# Side-chain choices in a nanobody against a Flammeovirga SHSP domain

The target is an SHSP domain-containing protein from Flammeovirga.

Target sequence: MSDVVNVLDTVNPLDAQVPMNVKEYAEGFTVEIVIPGVKKEDVEIAIDQNKLVVTYKHTEVEQEGVTYLKREFVGKDFKRSFTLPNNINVEGINASYDDGILSVVLPKNTPAEKKTIEIS

Starting nanobody, numbered sequentially along the chain: QVQLVESGGGVVQAGGSLRLSCAASGSDFKDNSMAWYRQAPGNVRRLVAAIGKLGNIINYEDSVRGRFTISRDNAENTVSLQMNSLKPEDTAIYYCNVISPDKRDKRPLFSWGQGTQVTVSS

Predicted starting complex, target first:
Amino acid sequence: MSDVVNVLDTVNPLDAQVPMNVKEYAEGFTVEIVIPGVKKEDVEIAIDQNKLVVTYKHTEVEQEGVTYLKREFVGKDFKRSFTLPNNINVEGINASYDDGILSVVLPKNTPAEKKTIEIS
Amino acid sequence: QVQLVESGGGVVQAGGSLRLSCAASGSDFKDNSMAWYRQAPGNVRRLVAAIGKLGNIINYEDSVRGRFTISRDNAENTVSLQMNSLKPEDTAIYYCNVISPDKRDKRPLFSWGQGTQVTVSS
């Protein structure tokens, strides 16, 4: 049983509907968080002790001349924390945002390698 | 795409010092954390020291803490590792590294230099 499962046990009612994946590779992990329609500059990613903390503060946009006939989602603030796996190069944590998905890479201190000649 | 060239390795007696340097070119050096990894014969590569993009304080492997100092110069696009009080167990190939999300599947992508040999004789 991996420590990754424990990272996903932190659930906040406001965050219960934010879908995510945690993927493990030989090189490390990637956390994918589905947060469409945000500005990446409004997302904060921080390390607090042994936790990765992702925070988003929603900015409401006033709309004129619109009536919602159906509204199944609204923008909301969210905050998610994840316990980091052991053996993570914390300074190498990096993120990107594409197509409504925030991807956070968690590189290992000892990335596994295939039996191949290293190419530079 | 980033290109990394290490230099400064060599043979030194135990107790001596070396300064490794890594010149980076290509992609946005200043936007990425940098690290030194090392690989001793028969072992896997292991983190030695890492430094954040702003030059933040970094973690060192316990065995090098207090002896090694990582630093970066964003104006010159270089990262350095000052190694003091060298021991035979520090013998390894030292690699400079940048980590980024892989464009295709967002796995951690390690961009390595060619490495520089450090040999510490007793």
């Amino acid at each position: 049983m991996s420590d990754v499962v424990n990272v996903l046990d932190t659930v906040n009612p406001l965050d219960a509907q934010v879908p995510m994946n945690v993927k493990e590779y030989a090189e490390g992990f990637t956390v994918e968080i589905v947060i469409p329609g945000v500005k990446k500059e409004d997302v904060e990613i921080a390390i607090d002790q042994n936790k990765l903390v992702v925070t988003y503060k929603h900015t409401e946009v006033e709309q004129e001349g619109v009536t919602y006939l159906k509204r199944e989602f609204v923008g909301k603030d969210f905050k998610r924390s994840f316990t980091l796996p052991n053996n993570i190069n914390v300074e190498g944590i990096n993120a990107s945002y594409d197509d409504g998905i925030l991807s956070v890479v968690l590189p290992k201190n000892t990335p596994a390698e295939k039996k191949t000649i290293e190419i530079s | 795409q980033v290109q990394l060239v290490e230099s400064g390795g060599g043979v030194v007696q135990a107790g001596g010092s070396l300064r490794l340097s890594c010149a980076a070119s290509g992609s946005d050096f200043k936007d990425n954390s940098m690290a030194w990894y090392r690989q001793a014969p028969g072992n896997v590569r292991r983190l030695v020291a890492a430094i954040g993009k702003l030059g933040n304080i970094i973690n060192y492997e316990d065995s090098v803490r207090g002896r090694f100092t990582i630093s970066r110069d964003n104006a010159e696009n270089t990262v350095s590792l000052q190694m003091n009080s060298l021991k035979p167990e520090d013998t390894a190939i030292y690699y400079c590294n940048v980590i980024s999300p892989d464009k295709r599947d967002k796995r951690p992508l390690f961009s390595w230099g060619q490495g520089t040999q450090v040999t510490v004789s007793s």

All structures here are computed, as is every judgment that a change strengthens, weakens or preserves binding; nothing is measured.

## CDR3 and its neighbours

The first mutant combines I57→T in the binder's CDR2 with P101→H in CDR3. I57 grazes target E91, while P101 rests on target N94 and V105. The mutant is predicted to be a stronger binder than the starting nanobody and becomes the working design. T57 hydrogen-bonds to E91, and H101 bonds to N94 and S96 while still packing on V105. Binder K106 also gains a bond to target S96. Supplying polar partners for polar target residues probably helps, though neither swap can be credited alone.

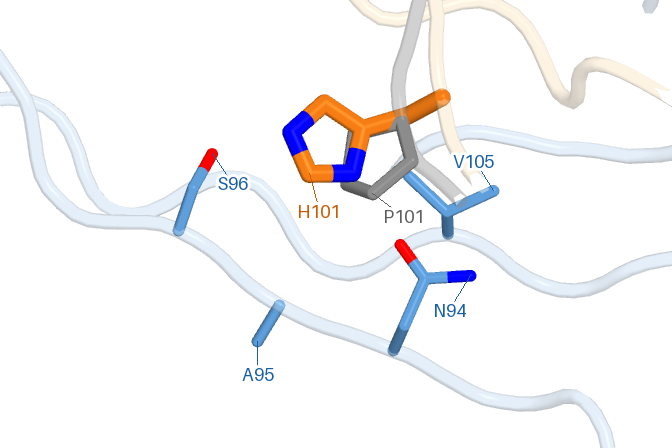
P101→H beside target N94, A95, S96 and V105, with the old side chain gray, the new one orange and target residues blue. The close-ups each come from a single predicted structure, whose polar contacts are dashed; the description keeps to bonds found in a majority of the models.

Next come I99→L and F110→S in CDR3. Both original residues lie against target P107, and F110 also contacts E27 and P111. Predicted affinity declines steeply from the working design, and no reliable binding pose emerges. Serine cannot replace the broad face of an aromatic ring, a plausible cause, although leucine's different branching may contribute.

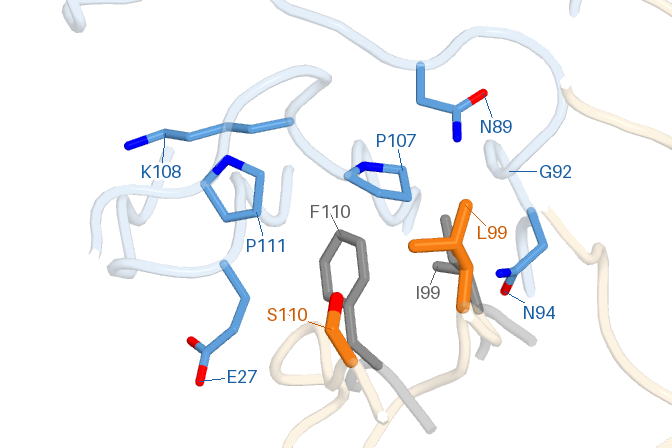
I99→L and F110→S near target E27, P107 and P111.

The same positions around target P107 now receive I99→F and F110→Y. One would expect this mutant to bind far more weakly than the working design. F99 touches target G92 and P107. Y110 keeps both proline contacts and bonds to the backbone of K108, but leaves E27, while binder Y37 stops packing on target N109. The added bulk may disturb a close fit.

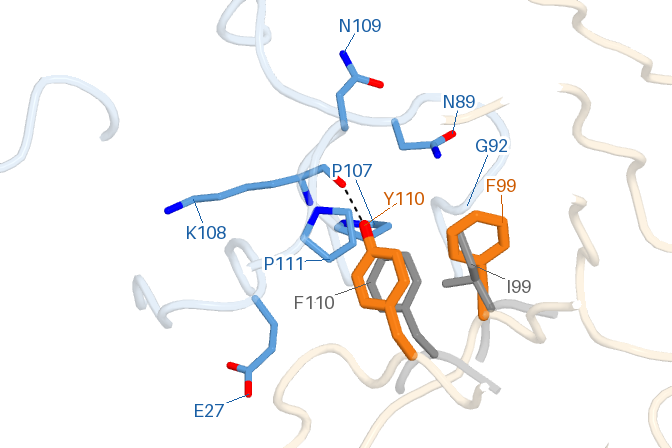
I99→F and F110→Y near target G92, P107, K108 and P111.

Another CDR3 mutant carries R107→T and P108→E. R107 lies on target Y25 and forms a salt bridge with E27; P108 nestles among target Y25, E27, G28, V105 and P107. The models suggest much looser binding, with no dependable pose. The pair removes a positive charge and introduces a negative one near E27, and it also sacrifices proline's rigidity. Any of these could matter.

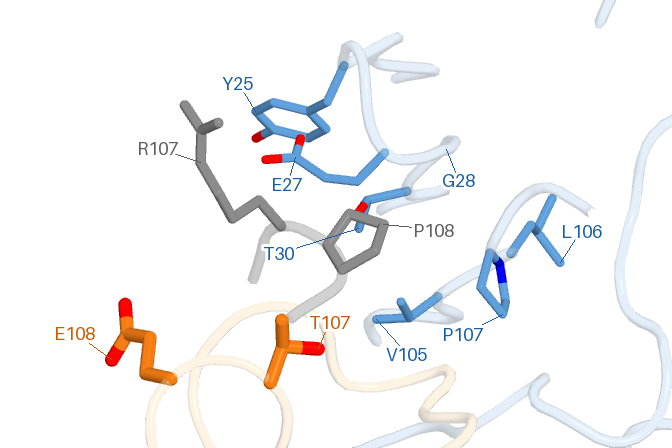
R107→T and P108→E laid onto the earlier pose, near target Y25, E27, G28 and V105.

The following mutant pairs I99→V with D105→E. I99 packs on target P107, and D105 makes backbone hydrogen bonds with target K23 and Y25. Computed affinity is lower than the working design's. V99 keeps P107 and reaches V105 and N94, but E105 has no lasting contact. Binder H101 and Y37 also lose their bonds to target N94 and N89, respectively. Even conservative swaps can apparently shift a loop enough to outweigh new contacts.

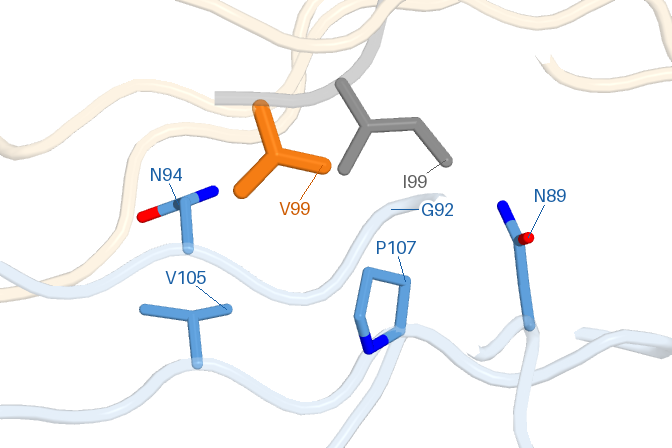
I99→V near target G92, N94, V105 and P107.

K106→G is then combined with F110→Y, at the ring that meets target E27, P107 and P111. K106 forms a salt bridge with target D98, hydrogen-bonds to T30 and S96, and packs on S103. This mutant is predicted to be a far weaker binder and cannot be placed with confidence. Glycine gives up lysine's charge and reach and probably loosens the loop, but the tyrosine may share responsibility.

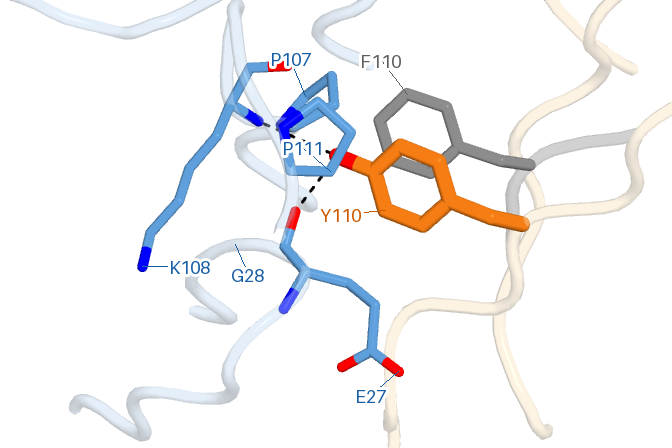
F110→Y near target E27, G28, P107, K108 and P111.

The swap N97→S alters a residue at the base of CDR3 that has no steady contact with the target. Predicted affinity improves, and the mutant becomes the working design. S97 makes no steady contact either, but binder I99 now packs on target G92. The benefit is presumably indirect, perhaps through how the loop is seated.

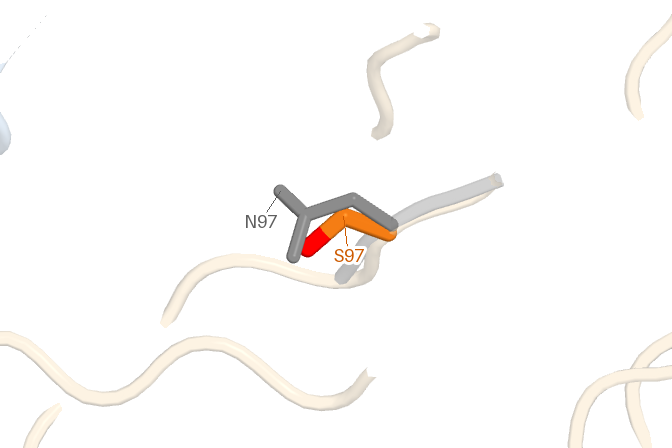
N97→S, with no target residue close enough to be drawn.

## CDR1, CDR2 and the surface around target E91

K53→V and G55→L change CDR2 residues that have no persistent contact with the target. One would expect tighter binding from this mutant, and both swaps join the working design. V53 only brushes target E91, but L55 packs on A46, I47 and V90. The unchanged binder L54 now settles on target I45, I93 and N94. The loop seems to cover an additional, largely hydrophobic patch, though the contributions of the two swaps cannot be separated.

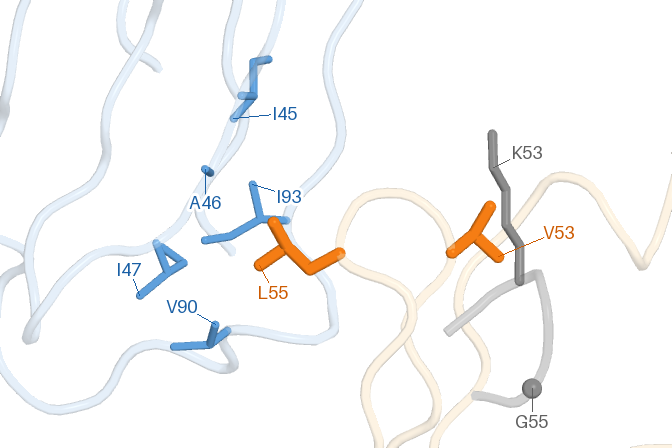
K53→V and G55→L near target I45, A46, I47, V90 and I93, with the old binder laid onto the new pose.

The next mutant carries S33→V in CDR1 and I51→L in CDR2. S33 hydrogen-bonds to the backbone of target E91, a residue that I51 scarcely reaches. The pair is predicted to bind less tightly than the working design. L51 remains peripheral, while V33 trades the hydrogen bond for packing on G92. Binder I99 loses target G92, and binder S100 loses its backbone bond to N94. A small hydroxyl side chain probably suits position 33 better.

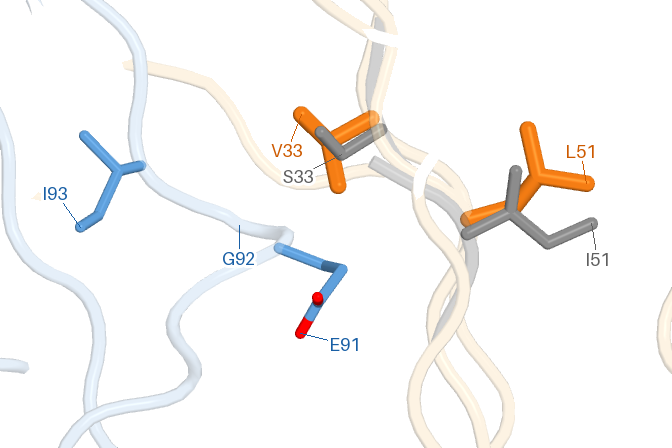
S33→V and I51→L near target E91, G92 and I93.

S33→Y and R107→G together replace that same serine and the arginine that pairs with target E27. Computed affinity is much lower. Y33 spreads across target E91, G92 and N94 without the serine's hydrogen bond, and binder L54 comes off its patch. G107 makes only glancing contacts and no salt bridge. Crowding at one site and lost anchoring at the other may both contribute.

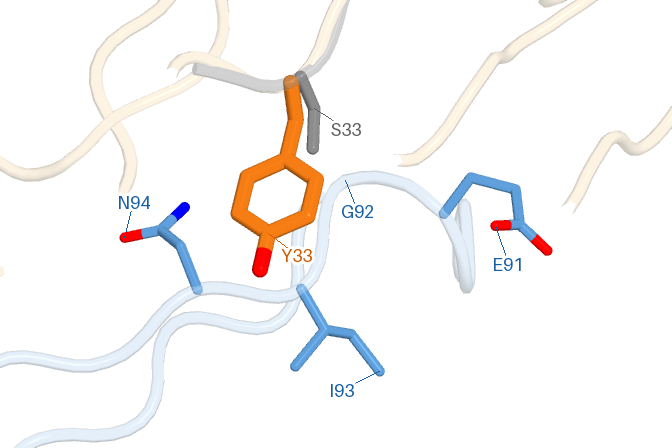
S33→Y near target E91, G92, I93 and N94.

## CDR3 and the framework contacts

S100→R changes a CDR3 residue that bonds to target N94 through the backbone. The mutant is predicted to be about as effective a binder as the working design, which keeps its serine. R100 only skims target N94 and V105, suggesting that neither the former bond nor the side chain is decisive here.

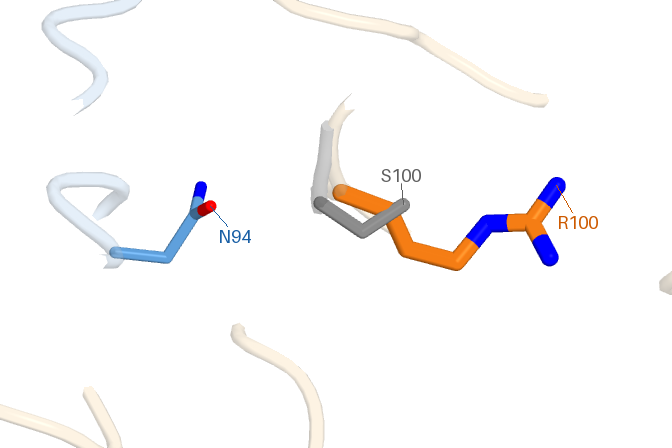
S100→R beside target N94.

A35→V in CDR1 is next paired with F110→Y. A35 lies just within reach of target N89, and F110 contacts E27, P107 and P111. Predicted affinity declines from the working design. V35 adds no real packing, and Y110 again exchanges E27 for a bond to the K108 backbone. In the framework, Y37 gives up its bonds to target N89 and K108 for one to N109, and V44 leaves target T110. Tyrosine may be displacing Y37 from K108, although F110→Y is never tested alone.

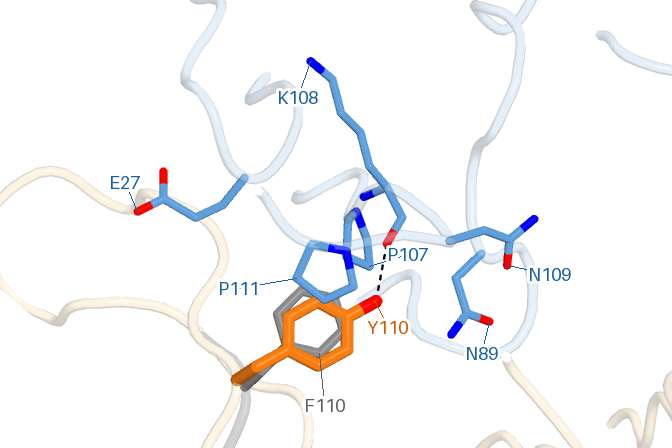
F110→Y near target E27, N89, P107, K108 and P111.

R107→Y changes only the arginine that lies on target Y25 and pairs with E27, close to the like charge of target K114. One would expect far weaker binding, and no convincing pose is found. Tyrosine could in principle pack on Y25, but like threonine and glycine it cannot form the salt bridge. That interaction appears to outweigh any repulsion from K114.

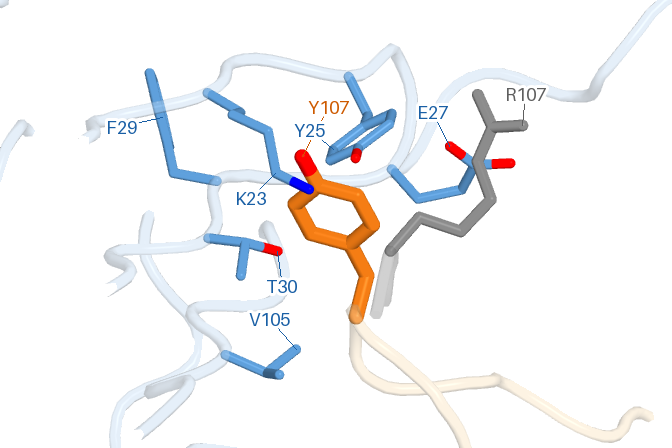
R107→Y laid onto the earlier pose, near target K23, Y25 and E27.

Another mutant combines T57→L with H101→P. T57 hydrogen-bonds to target E91, while H101 bonds to N94 and packs on S96 and V105. The models point to much looser binding than in the working design. L57 still touches E91, and P101 touches N94, A95 and V105, but neither side chain can hydrogen-bond. Binder A50, I99 and S100 also lose contacts. Together with the first mutant, this suggests that packing alone serves this polar surface poorly.

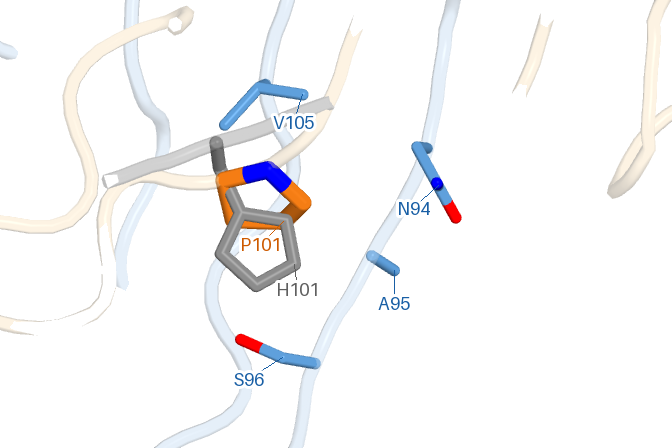
H101→P near target N94, A95, S96 and V105.

P108→R replaces the proline seated among target Y25, E27, G28, V105 and P107. Computed affinity is far lower, and the pose is unresolved. Arginine might seem a good partner for E27, yet mutants with either charge at this position fare badly. The site probably needs proline's compact shape and constrained backbone.

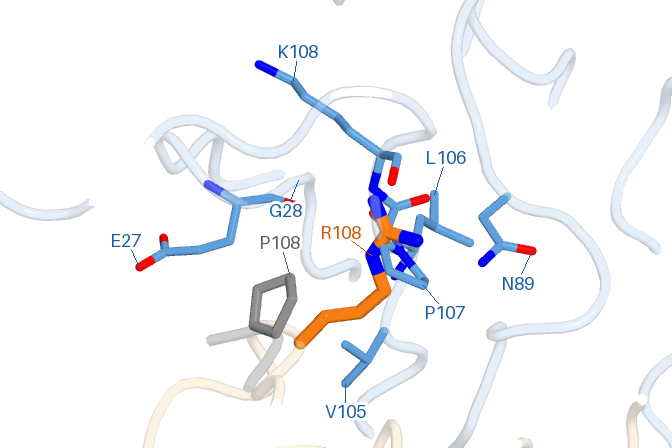
P108→R laid onto the earlier pose, near target E27, G28, V105 and P107.

## What the target asks of a binder

The best design carries K53→V, G55→L, I57→T, N97→S and P101→H. It is predicted to bind far better than the starting nanobody, with a confidently modelled interface.

Final sequence: QVQLVESGGGVVQAGGSLRLSCAASGSDFKDNSMAWYRQAPGNVRRLVAAIGVLLNTINYEDSVRGRFTISRDNAENTVSLQMNSLKPEDTAIYYCSVISHDKRDKRPLFSWGQGTQVTVSS

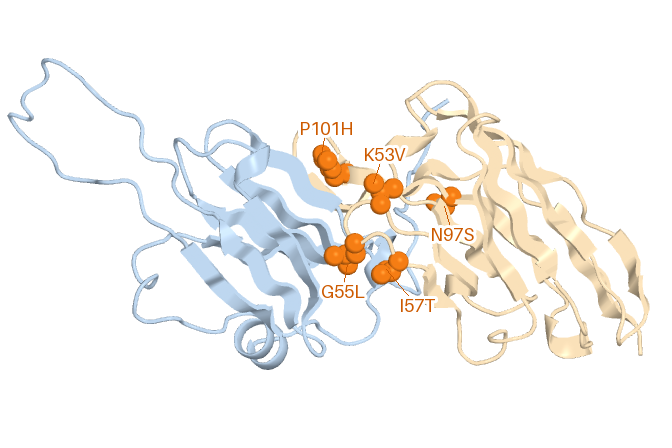
The final complex, with the target pale blue, the binder pale orange and side chains that differ from the start as orange spheres.

In CDR3, the predictions favor R107 opposite target E27 and a compact, rigid P108 beside target G28, the positions best supported by single swaps. Paired swaps support keeping K106 opposite target D98, D105 near target K23 and Y25, and hydrophobic I99 and F110 around target P107. Serine is preferred to asparagine at binder position 97, while position 100 tolerates arginine.

Around target E91 and N94, the predictions favor hydrogen-bonding side chains: S33, T57 and H101. The neighbouring patch at target I45, I47, V90 and I93 suits the hydrophobic L54 and L55. Framework residues, including Y37, R45 and L47, hold target N89 and the stretch from K108 to E113, though none is varied here.

The models argue against removing the CDR3 salt bridges, putting a charge at binder position 108, enlarging S33, or accepting a new contact that costs established ones nearby.